# Mutations in a minibinder directed at Salinibacter TsaE

An aspartate just beyond the end of a β-strand marked the binding site on the target, the tRNA threonylcarbamoyladenosine biosynthesis protein TsaE from Salinibacter. An 86-residue minibinder paired its second strand with that target strand and laid its first helix alongside. All structures described here, and every gain, loss or lack of change, were estimated by computation rather than measured.

Target sequence: MPDMPPTETNAIQDRLPRTTNSVEDTMALGARIAQGLSPGAVVALYGDLGTGKTHFVKGVAQGLGLPPAEVRSPTFTILAVHDDGDRPLYHFDAYRVQTPDEFVELGFETYVHGDGLTCIEWAGRVADLLPADTVPLQFHHVAPSTRRITLGAPDSSSSEDDR

Starting binder: GRKVREVFEVELELKTRRRLTLIVPAMHEYAKKLGMSLIVNSPDGHEFEVQRGGRWARVRVLRSSIEELSENRYRVRLEVEREPLN

Each trial mutated the best binder so far, called the incumbent, and was judged against it.

## 1. Leucine 38 to serine

Leucine 38, in the binder's second strand, was hydrogen-bonded backbone to backbone with target Val81. Its mutation to serine was expected to reduce affinity sharply and was discarded. No reliable bound arrangement emerged. Serine offers the same backbone groups, so the leucine side chain probably helped hold the strand in place.

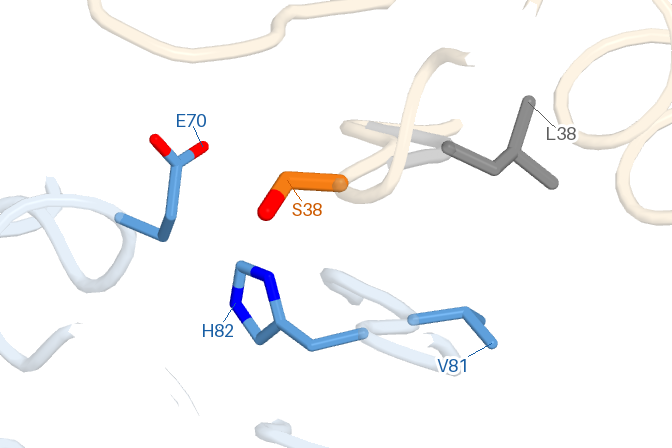
Leucine 38 to serine, overlaid on the earlier pose, with the old side chain gray, the new one orange and target Glu70, Val81 and His82 blue. In every panel, a dashed line is a polar contact in that particular model; the text counts only contacts that most of the models share.

## 2. Histidine 46 to leucine

Histidine 46 lay in a binder loop and had no persistent contact with the target. The leucine variant greatly underperformed in silico and was dropped. Leucine found no partner either, but hydrogen bonds from binder Ser37 to target His82 and binder Asn41 to target Thr77 disappeared, suggesting an indirect effect through loop shape.

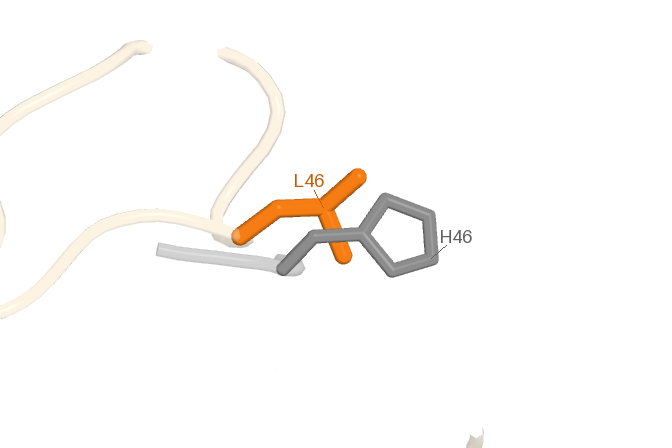
Histidine 46 to leucine, with no target residue near enough to be drawn.

## 3. Histidine 28 to leucine, asparagine 41 to valine and glutamine 51 to glutamate

Histidine 28, in the binder's first helix, touched target Val81 and hydrogen-bonded to Asp83. Binder loop residue Asn41 bonded to target Thr77, and Gln51, in the binder's third strand, to target Arg72 and the Glu70 backbone. Together, the mutations underperformed in silico, leaving the incumbent in place. Leu28 retained only the Val81 contact, Val41 merely grazed the target, and Glu51 formed a salt bridge with Arg72. The lost hydrogen bonds may have outweighed that bridge, though no single mutation could be blamed.

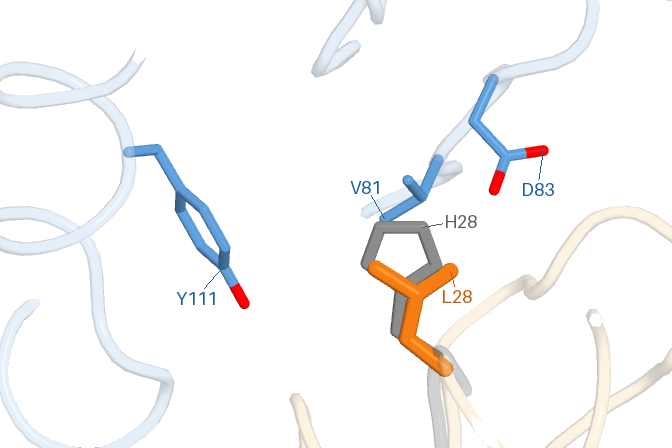
Histidine 28 to leucine, beside target Val81, Asp83 and Tyr111.

## 4. Leucine 38 to arginine

Binder Leu38, the backbone partner of target Val81, was next replaced with arginine. A large reduction in affinity was expected, and leucine stayed. As with serine, the binder could not be placed with confidence. Both results suggested that this position needed a hydrophobic side chain.

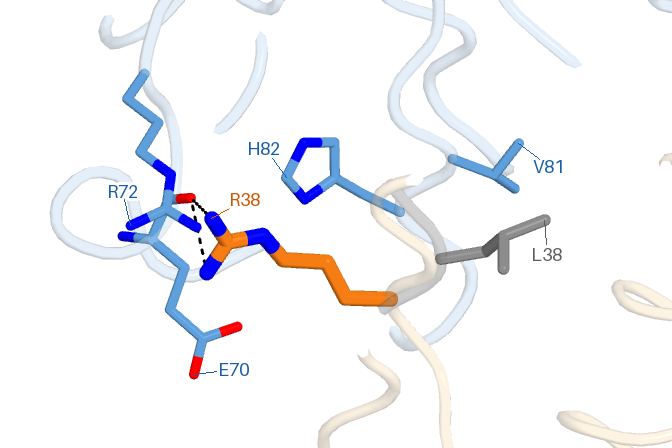
Leucine 38 to arginine, near target Glu70, Arg72, Val81 and His82.

## 5. Tryptophan 56 to arginine

Tryptophan 56, in the binder's fourth strand, made no lasting target contact. The arginine variant outperformed the starting design in silico and became the incumbent. Arg56 sat near target Arg72, a pairing of like charges that did not explain the gain. Indirect changes may have helped: binder Gln51 added a hydrogen bond to target Glu70, and binder Lys32 settled against target Asp83.

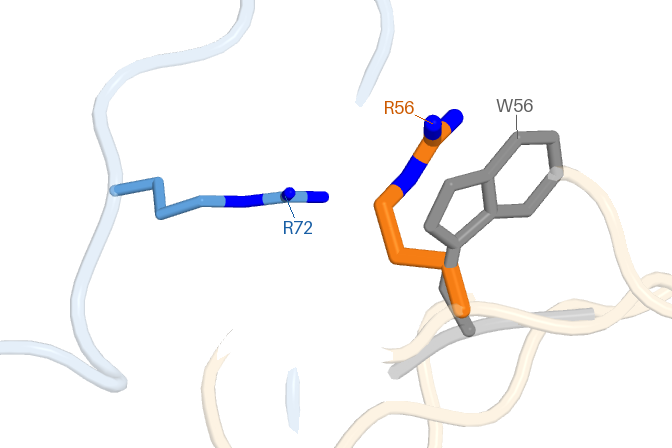
Tryptophan 56 to arginine, near target Arg72.

## 6. Arginine 18 to tyrosine

From a binder loop, arginine 18 formed salt bridges with target Asp101 and Glu105. Tyrosine was expected to reduce affinity greatly and was not adopted in this trial. It rested against Glu105 without either bridge, while binder Leu14 and Lys32 lost their packing against target Thr110 and Asp83, respectively. In this background, nothing appeared to compensate for the missing charge pairs.

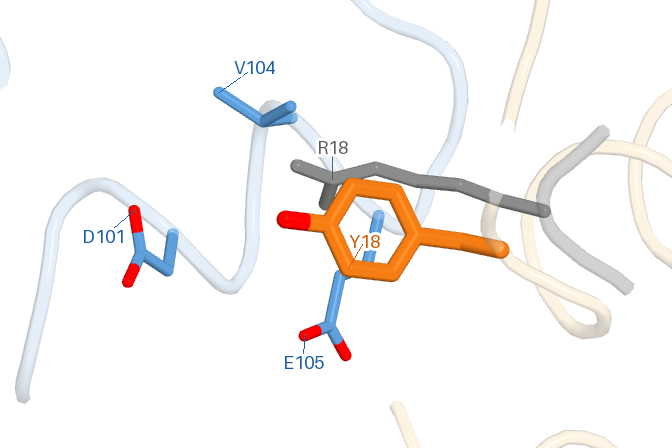
Arginine 18 to tyrosine, beside target Asp101, Val104 and Glu105.

## 7. Proline 43 to leucine

Proline 43, in the loop after the binder's second strand, lay against target Ile78. Leucine was expected to enhance affinity and joined Arg56 in the incumbent. It reached Glu102 and Leu106 on a target helix, where its longer side chain plausibly buried more nonpolar surface.

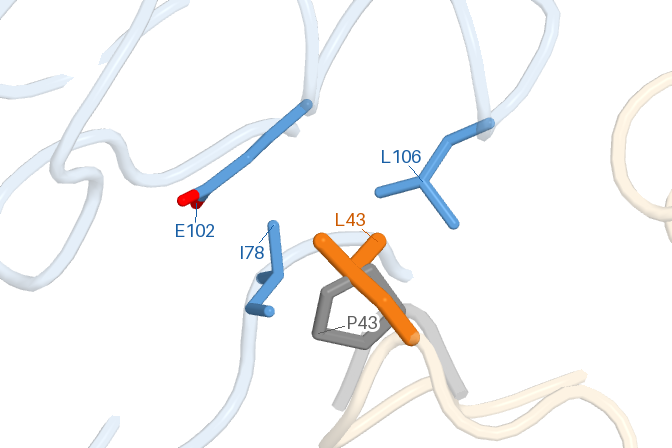
Proline 43 to leucine, among target Ile78, Glu102 and Leu106.

## 8. Lysine 3 to valine, arginine 18 to tyrosine and proline 25 to histidine

Neither Lys3, in a binder loop, nor Pro25, in its first helix, engaged the target consistently. Binder Arg18 bridged to target Asp101 and Glu105 and touched Val104. This combination outperformed the incumbent in silico, and all three mutations were carried forward.

Val3 remained unengaged, and Tyr18 lay against target Val104 and Glu105. His25 hydrogen-bonded to target Thr110 and touched Tyr111. Those contacts, with the removal of a proline from a helix, may have offset the cost of Tyr18 seen in trial 6, but His25 was not tested alone.

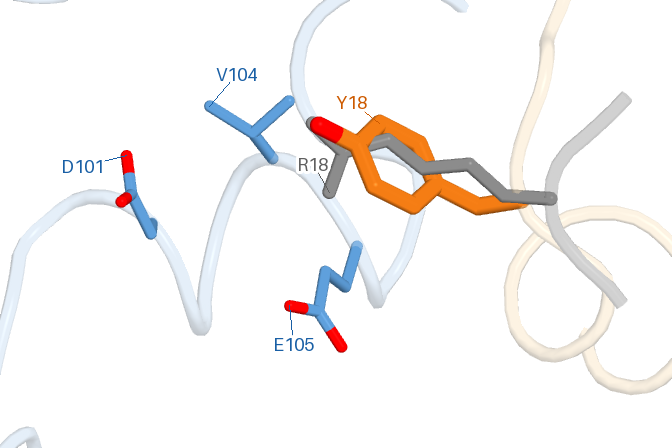
Arginine 18 to tyrosine within the triple mutant, with target Asp101, Val104 and Glu105.

## 9. Leucine 14 to histidine, valine 40 to glutamate and leucine 43 to phenylalanine

Binder loop residue Leu14 touched target Thr110, and binder Leu43 contacted target Ile78, Glu102 and Leu106. Val40, in the binder's second strand, made backbone hydrogen bonds with target Ile78 and Leu79 and leaned on the latter. The variant underperformed by a wide margin in silico and was rejected. It yielded no dependable complex. A charge against nonpolar Leu79 was a plausible cause, although the mutations were not separated.

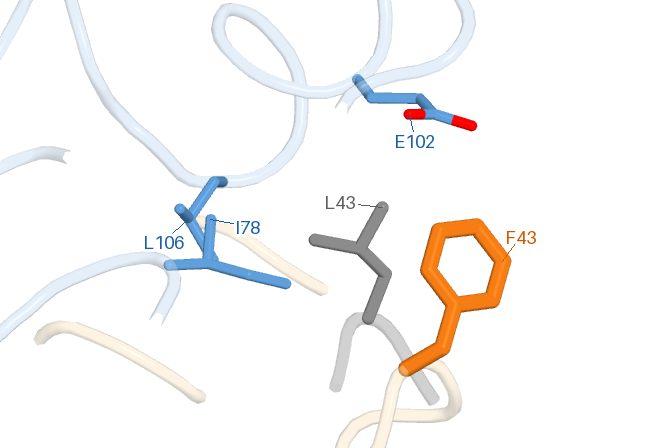
Leucine 43 to phenylalanine, overlaid on the earlier pose, with target Ile78, Glu102 and Leu106.

## 10. Histidine 28 to isoleucine

Binder His28 now touched target Val81 and hydrogen-bonded to Asp83 and Tyr111. Isoleucine left predicted affinity essentially unchanged, so the incumbent stood. It packed against Val81 and Tyr111 without those bonds, implying that nonpolar contact could suffice here.

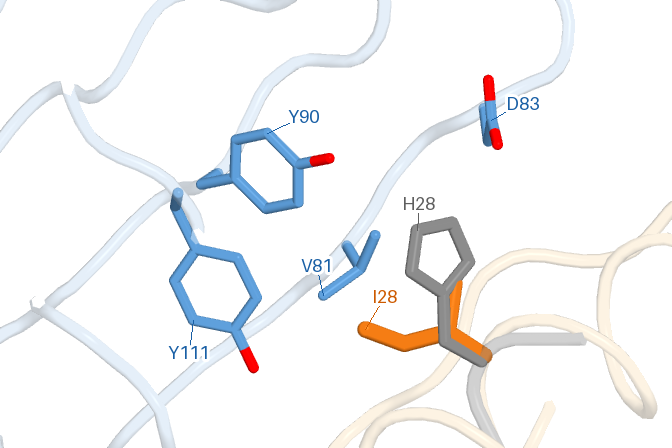
Histidine 28 to isoleucine, with target Val81, Asp83, Tyr90 and Tyr111.

## 11. Leucine 20 to lysine

Leucine 20, in the binder's first helix, rested on target Glu105 and Leu106. In silico, lysine roughly matched it and was not retained. Lys20 kept both contacts and added a salt bridge to Glu105, whose benefit may have been cancelled by the cost of stripping water from the charges.

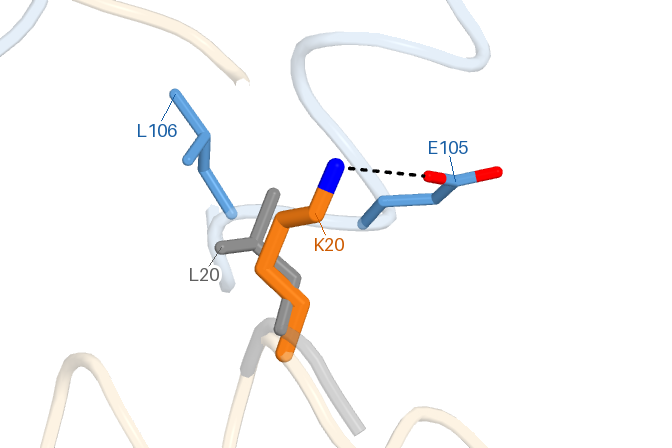
Leucine 20 to lysine, against target Glu105 and Leu106.

## 12. Histidine 28 to arginine

Arginine next replaced binder His28, the neighbor of target Val81, Asp83 and Tyr111. Little change in affinity was expected, and histidine remained. Arg28 touched Val81, hydrogen-bonded to target Tyr90 and formed a salt bridge with Asp83. Binder Lys32 lost its own bridge to that aspartate, so one charge pair apparently replaced another.

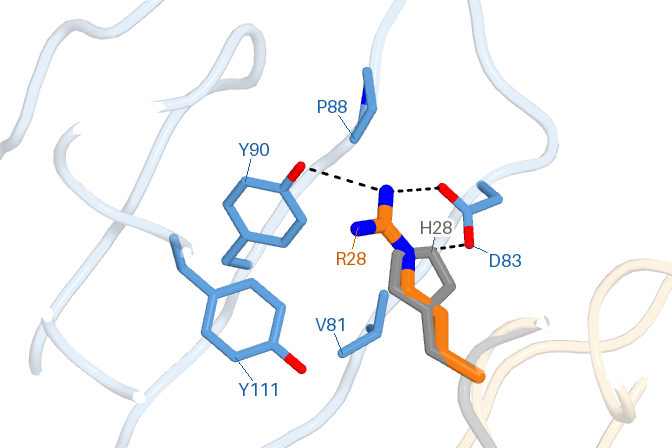
Histidine 28 to arginine, with target Val81, Asp83, Pro88, Tyr90 and Tyr111.

## 13. Tyrosine 18 to arginine, leucine 20 to arginine and histidine 25 to proline

Binder Tyr18 and Leu20 together covered target Val104, Glu105 and Leu106, while binder His25 engaged target Thr110 and Tyr111. The triple mutant underperformed severely in silico and was set aside. Both arginines bridged to Glu105, and Arg18 also to target Asp101, but Pro25 made only glancing contact. Binder Thr21 lost its hydrogen bonds to the target backbone at Glu105 and Gly107. Added charge pairs seemingly could not replace that close fit.

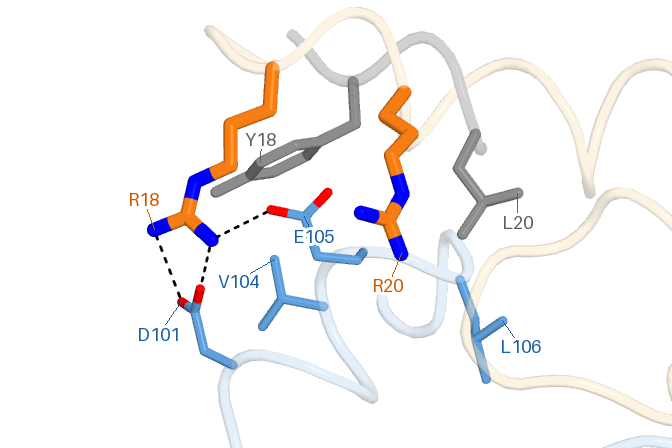
Tyrosine 18 to arginine and leucine 20 to arginine, with target Asp101, Val104, Glu105 and Leu106.

## 14. Histidine 28 to isoleucine, serine 42 to isoleucine and leucine 43 to tryptophan

Binder His28 contacted target Val81, Asp83 and Tyr111. In the binder loop, Ser42 brushed target Ile78, and Leu43 met target Ile78, Glu102 and Leu106. The combination was about neutral in silico and did not displace the incumbent. Ile28 behaved as in trial 10, Ile42 stayed peripheral, and Trp43 kept leucine's partners, suggesting room for extra bulk without evident benefit.

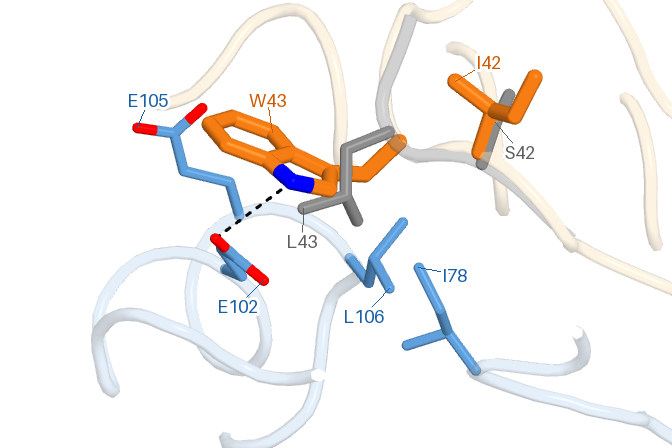
Leucine 43 to tryptophan and serine 42 to isoleucine, with target Ile78, Glu102, Glu105 and Leu106.

## 15. Lysine 32 to isoleucine

Lysine 32, in the binder's first helix, lay against target Asp83 and formed a salt bridge with it. Isoleucine was expected to reduce affinity drastically, and lysine was kept. The variant's binding mode was uncertain. Since losing this bridge was tolerated when binder Arg28 supplied another, Asp83 may have needed a positive partner from either position.

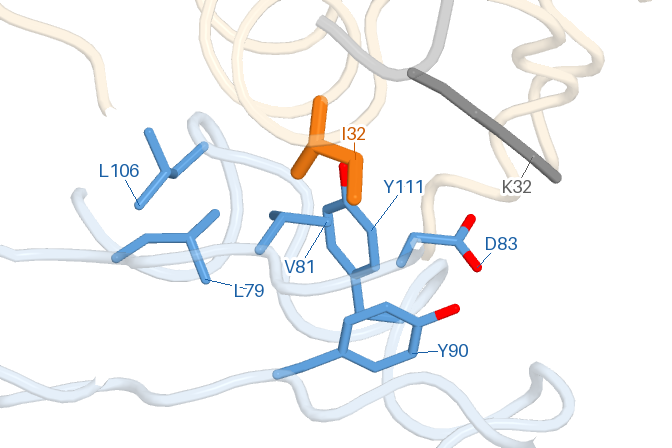
Lysine 32 to isoleucine, overlaid on the earlier pose, with target Leu79, Val81, Asp83, Tyr90, Leu106 and Tyr111.

## The final design and the target's preferences

The best design came from trial 8 and far outperformed the start in silico. It carried lysine 3 to valine, arginine 18 to tyrosine, proline 25 to histidine, proline 43 to leucine and tryptophan 56 to arginine.

Final binder: GRVVREVFEVELELKTRYRLTLIVHAMHEYAKKLGMSLIVNSLDGHEFEVQRGGRRARVRVLRSSIEELSENRYRVRLEVEREPLN

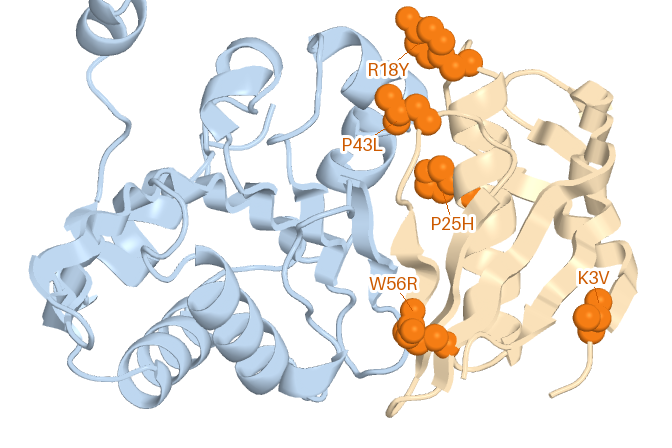
The final complex, with the target pale blue, the binder pale orange and side chains differing from the start as orange spheres.

The predictions favored a binder strand paired with target Ile78, Leu79 and Val81, bearing hydrophobic side chains at binder positions 38 and 40, followed by a sizeable nonpolar residue at 43. Along the binder helix, they favored Thr21 bonded to the target backbone and a positive charge at 32 facing target Asp83. Binder His25, against target Thr110 and Tyr111, was favored in combination with binder Tyr18 and Val3. Binder position 20 accepted leucine or lysine, position 28 accepted histidine, isoleucine or arginine, and position 56 preferred arginine to tryptophan.

The predictions disfavored polar residues at binder position 38, isoleucine at 32, leucine at the outlying position 46, and tyrosine at 18 on its own. Glutamate at 40 and arginine at 20 also warranted caution, though each was tested only alongside other mutations.